The target is glutaredoxin.

Target sequence: MSEIRKEVSENPVVLYMKGTPDQPMCGFSARASAILGSYGVPVYAVNILADPEKRQAIKEFSDWPTIPQVYVNGEFVGGSDILTQMYETGDLEELLKTVFAN

Starting binder sequence: SYRRRLRRLQEEAIVLEAFLMAVSGDAEGDDDAEEVERLALEAVAAGGVSPEVKEAAAALESEDQRRKYRPQYLERYAKFTEVYTEVQRLKRLQ

All structures and effects on binding described here are computed predictions, presumably reasonable guesses but not measurements.

## Asp26Gly

Which better describes the binder's Asp26Gly variant: stronger or weaker than the starting design?

Prediction: Much weaker. Asp26, in a binder loop, rests against the target's Phe28 and forms a salt bridge with its Arg31. With glycine, no reliable bound structure emerges, perhaps because Phe28 loses cover and the loop loosens. The starting design remains the template, the best design so far, on which the next mutation is made.

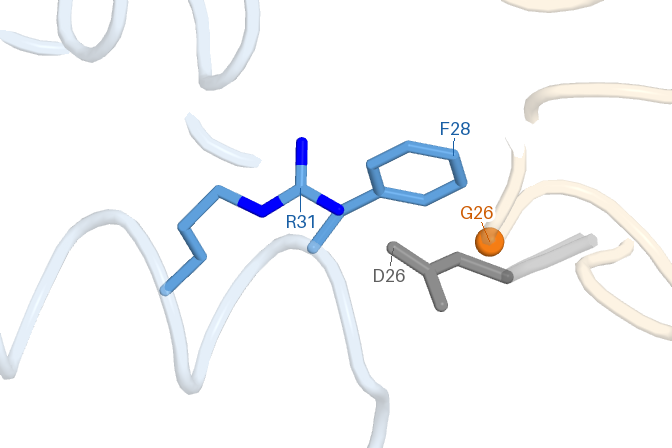
Asp26Gly near target Phe28 and Arg31, with the old side chain in gray, the new residue in orange and target residues in blue. Each close-up shows one of several predicted models, with close polar atoms joined by dashes; the discussion ignores those that don't recur across predictions.

## Leu20Phe

Up, down or flat: how is Leu20Phe expected to affect binding?

Prediction: Down. Either side chain, on binder helix 1, lies against the target's Asp81. Contacts appear with target Thr66 and Gly27, but the binder loses others, including Glu35's salt bridge to target Lys59 and Leu39's packing against target Pro65. The larger ring may shift the binder's seating.

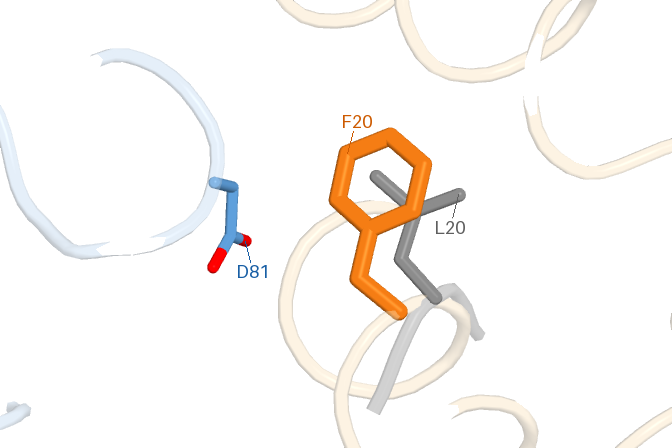
Leu20Phe beside target Asp81.

## Asp32Met

What is the expected binding outcome of Asp32Met relative to the template?

Prediction: Likely much impaired. From helix 2, Asp32 pairs with the target's Lys18, Arg55 and Lys59, touches its Thr66 and hydrogen-bonds to its Ile67 backbone. The variant cannot be placed with confidence, probably because uncharged methionine cannot satisfy this positive cluster.

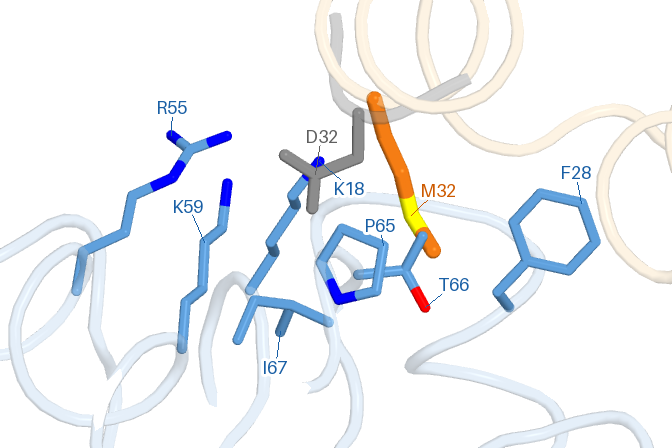
Asp32Met laid onto the template's pose, with target residues including Lys18, Arg55, Lys59, Thr66 and Ile67.

## Tyr84Val

Would the Tyr84Val variant be expected to bind better or worse than the template?

Prediction: Far worse. Tyr84, on helix 4, nestles among the target's Trp64, Val77, Gly78 and Ile82 and hydrogen-bonds to the Val77 backbone. Valine leaves the binding mode uncertain and is probably too short to fill this largely nonpolar patch.

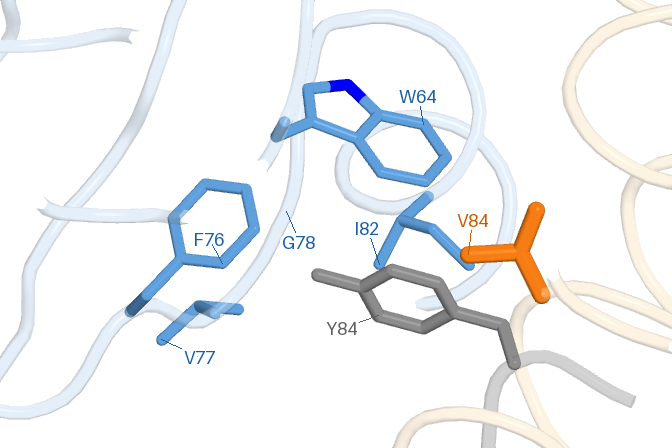
Tyr84Val among target Trp64, Phe76, Val77, Gly78 and Ile82.

## Met21Val

Where does the Met21Val variant land relative to the template?

Prediction: Far below it. Met21 reaches from helix 1 to the target's Phe28, and with valine no convincing complex forms. Valine branches close to the backbone and suits helices poorly, which may matter more than losing methionine's contact.

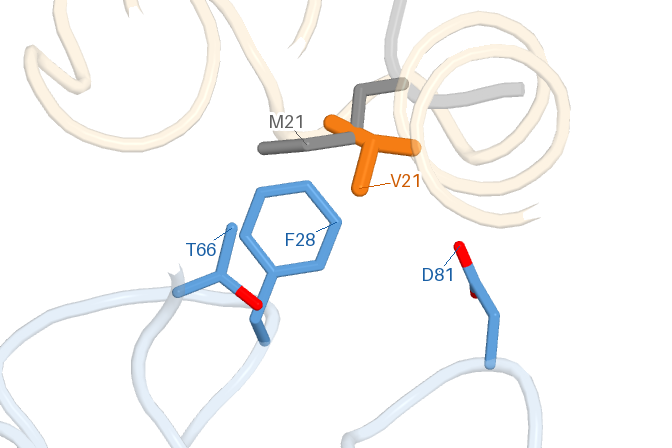
Met21Val with target Phe28, Thr66 and Asp81.

## Asp31Pro

Is Asp31Pro likely to strengthen predicted binding?

Prediction: No, it probably weakens it greatly. Asp31, at the start of helix 2, forms salt bridges with the target's Lys18 and Arg55. Proline removes the charge and restricts the backbone, and either could explain why this variant has no dependable placement.

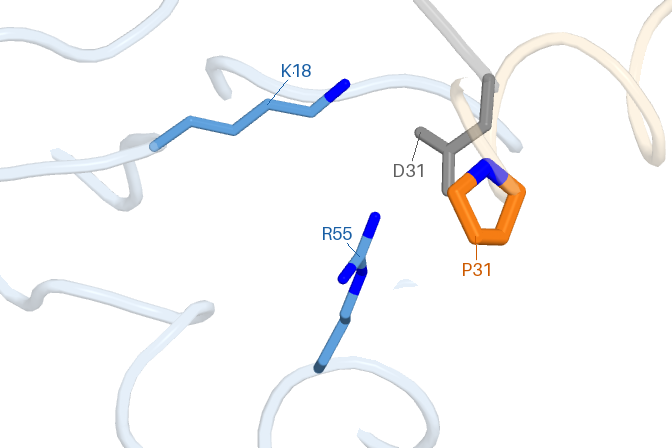
Asp31Pro near target Lys18 and Arg55.

## Gln88Glu

Is the Gln88Glu variant modelled as a stronger binder than the template, or a weaker one?

Prediction: A much weaker one. Gln88, on helix 4, only grazes the target's Phe76, yet its negatively charged counterpart leaves the complex ill-defined. So slight a contact does not explain the loss.

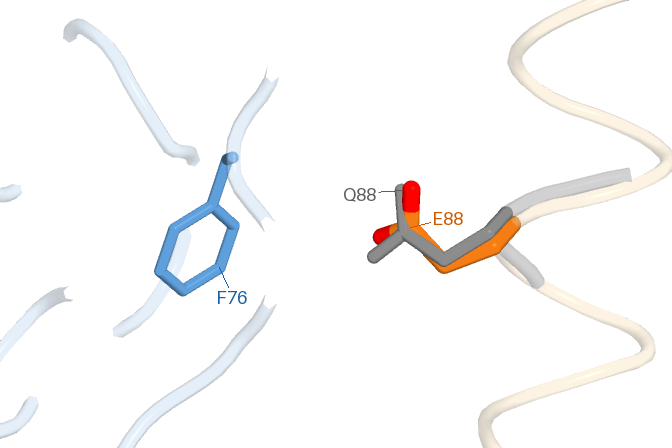
Gln88Glu laid onto the template's pose beside target Phe76.

## Arg92Tyr

Does Arg92Tyr send computed binding up or down, or leave it flat?

Prediction: Down. Arg92, near the end of helix 4, just brushes the target's Glu75, and the tyrosine variant has no trustworthy bound structure. Losing a positive charge near that acid may contribute, though the evidence is thin.

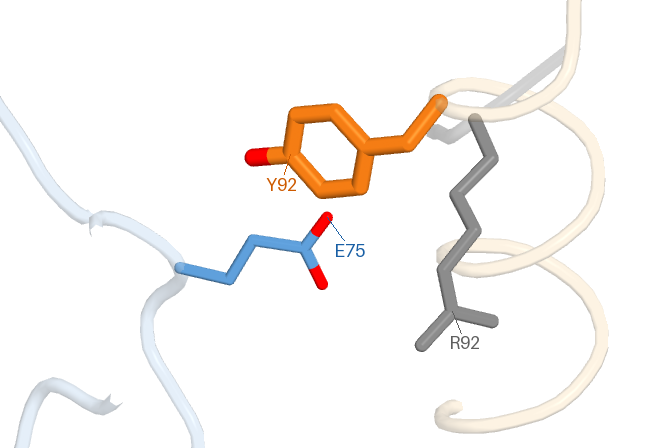
Arg92Tyr laid onto the template's pose beside target Glu75.

## Leu39Phe

How is Leu39Phe expected to change binding relative to the template?

Prediction: Likely to impair it severely. Leu39, on helix 2, sits against the target's Pro65. Phenylalanine is also hydrophobic, but it gives no clear docking arrangement, suggesting that its rigid ring is too bulky here.

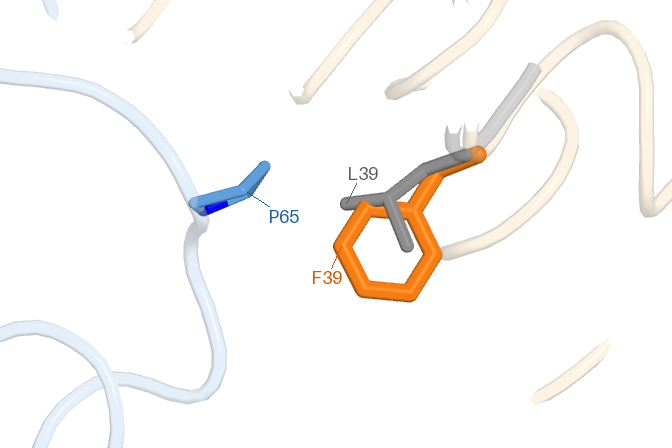
Leu39Phe next to target Pro65.

## Asp26Leu

Is the Asp26Leu variant predicted to bind better or worse than the template?

Prediction: Better. This loop position gives up its salt bridge to target Arg31 but now covers the target's Gly27 as well as Phe28, while binder Met21 gains contact with target Thr66. Nonpolar packing seems worth more here than the charge pair. This variant becomes the template.

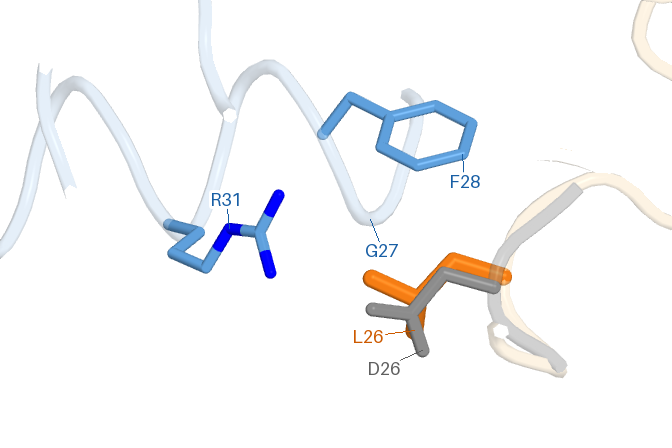
Asp26Leu with target Gly27, Phe28 and Arg31.

## Leu26Val

Where does the Leu26Val variant land relative to the new template?

Prediction: Far below it. Leucine spans the target's Gly27 and Phe28, whereas valine leaves the binder's position in doubt. Being hydrophobic is apparently not enough: leucine's reach or shape seems to count too, and Leu26 stays.

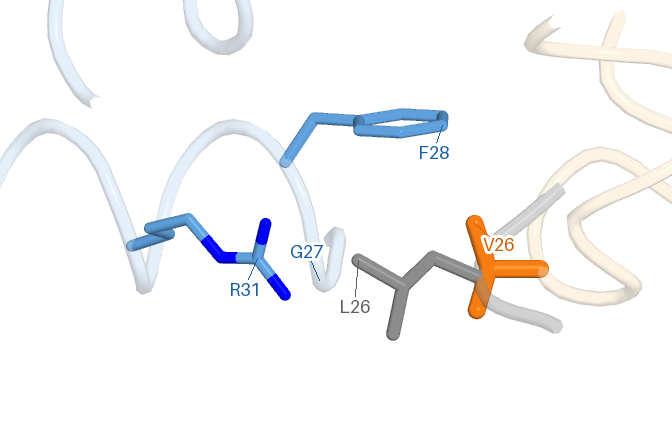
Leu26Val with target Gly27, Phe28 and Arg31.

## Tyr77Arg

Is Tyr77Arg likely to strengthen modelled binding?

Prediction: Yes, likely. On helix 4, Tyr77 leans on the target's Asp81 and Gln85 and hydrogen-bonds to their backbones. Arginine still touches both, hydrogen-bonds to Gln85, reaches target Thr84 and forms a salt bridge with target Glu88. A long, positive side chain plausibly suits this acidic helix.

Elsewhere, binder Ile14 and Ser24 gain packing, while binder Tyr84 loses its hydrogen bond to target Val77. Arg77 joins Leu26 in the template.

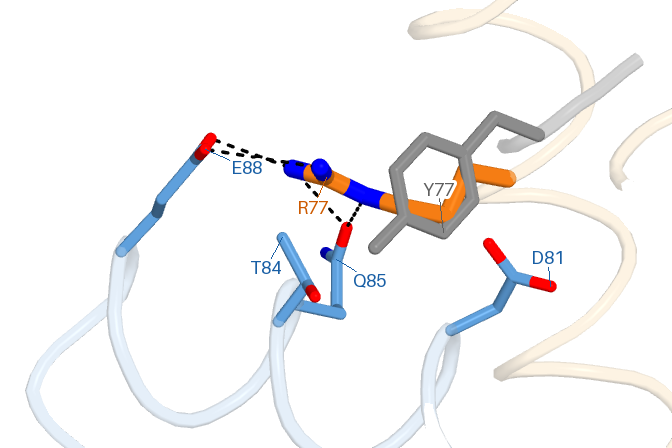
Tyr77Arg alongside target Asp81, Thr84, Gln85 and Glu88.

## Phe80Trp

Which is expected of the Phe80Trp variant: a stronger binder than the template, or a weaker one?

Prediction: A far weaker one. Phe80, on helix 4, meets the target's Trp64, Asp81 and Ile82. Tryptophan drops the Asp81 contact, and among other shifts, binder Tyr73 loses its hydrogen bond to target Arg31 and binder Arg77 leaves target Thr84. The larger ring may nudge the helix out of place.

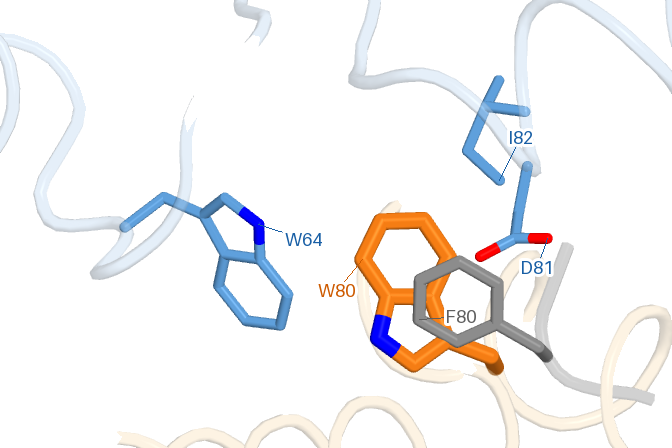
Phe80Trp among target Trp64, Asp81 and Ile82.

## Glu17Tyr

Up, down or flat: what does Glu17Tyr do to predicted binding?

Prediction: Sharply down. Glu17, on helix 1, lies against the target's Trp64, close to its like-charged Asp81. Tyrosine removes that repulsion and touches target Trp64, Thr66 and Asp81, which looks attractive. However, binder Tyr73 and Arg77 lose hydrogen bonds to target Arg31 and Gln85, so the added bulk may disturb helix 4.

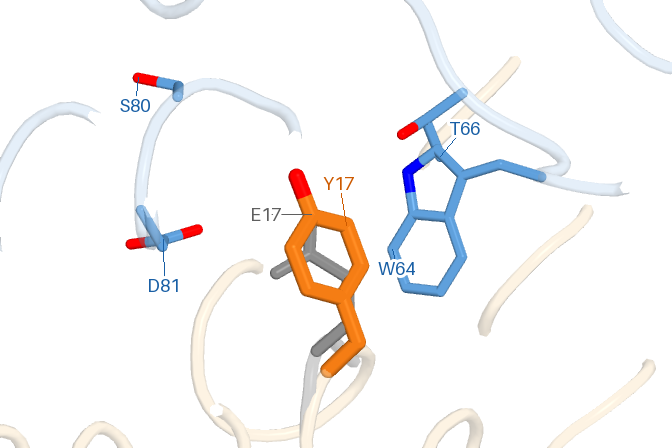
Glu17Tyr with target Trp64, Thr66, Ser80 and Asp81.

## Tyr84Phe

What binding outcome is expected for Tyr84Phe relative to the template?

Prediction: Likely improved. In this template, Tyr84 contacts the target's Trp64, Phe76 and Ile82 without hydrogen-bonding to the target. Phenylalanine keeps those partners and adds target Gly78, while binder Glu17 gains a hydrogen bond to target Thr66. Together with Tyr84Val, this suggests that the ring matters and an unpaired hydroxyl is a burden. Phe84 is carried forward.

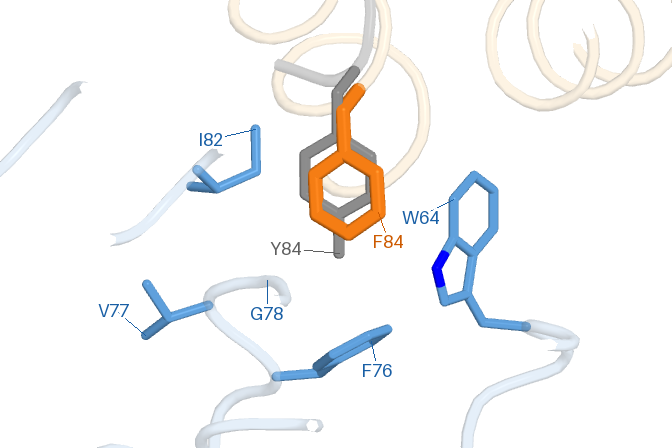
Tyr84Phe among target Trp64, Phe76, Val77, Gly78 and Ile82.

## Met21Gly

Would the Met21Gly variant be expected to bind the target better or worse than the template?

Prediction: Neither; about the same. Met21 contacts the target's Phe28 and Thr66, while glycine scarcely reaches Phe28. Binder Ser24 and Ala27 also leave that ring, but new contacts from binder Gln10 and Lys91 to target Trp64 and Asp63 may compensate. Methionine thus looks dispensable, at least in this background, and valine's earlier loss may reflect its shape. The template keeps Met21.

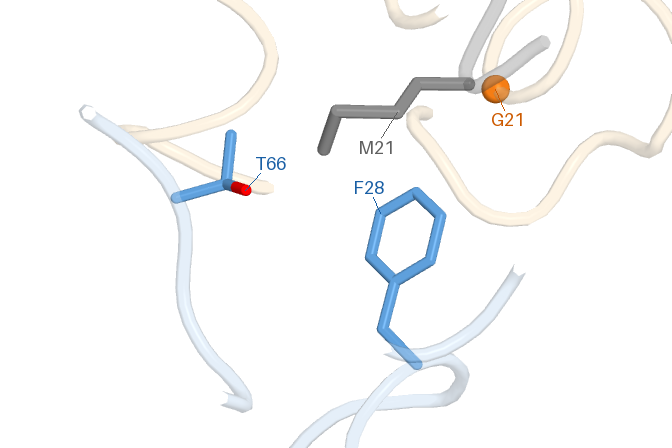
Met21Gly near target Phe28 and Thr66.

## What the predictions favor

The best design is Asp26Leu/Tyr77Arg/Tyr84Phe, predicted to bind far better than the start, with a confidently modelled interface.

Final binder sequence: SYRRRLRRLQEEAIVLEAFLMAVSGLAEGDDDAEEVERLALEAVAAGGVSPEVKEAAAALESEDQRRKYRPQYLERRAKFTEVFTEVQRLKRLQ

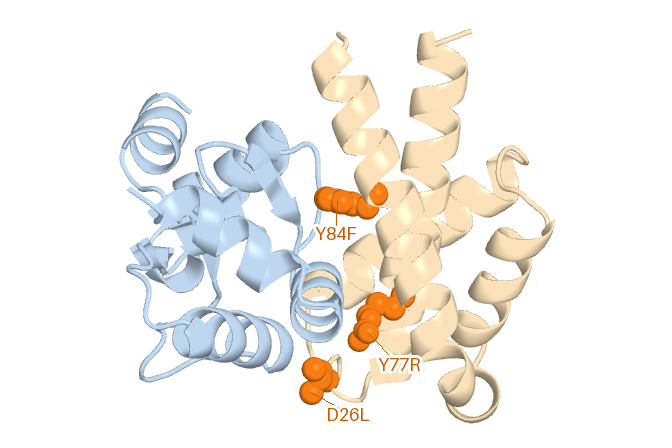
The final complex, with the target in pale blue, the binder in pale orange and the side chains of Asp26Leu/Tyr77Arg/Tyr84Phe as orange spheres.

The predictions favor acidic side chains at binder positions 31 and 32, facing the target's Lys18, Arg55 and Lys59, and arginine at 77, reaching its Glu88. They also favor closely fitted nonpolar groups: leucine at 26 over target Gly27 and Phe28, leucine at 39 on target Pro65, and phenylalanines at 80 and 84 against target Trp64 and Ile82.

In the binder, they disfavor bulkier aromatics at 17, 20, 39 and 80, valine at 21, 26 and 84, glycine at 26, glutamate at 88, tyrosine at 92, and loss of the acids at 31 and 32. This target appears to reward matched charge and shape more than sheer size.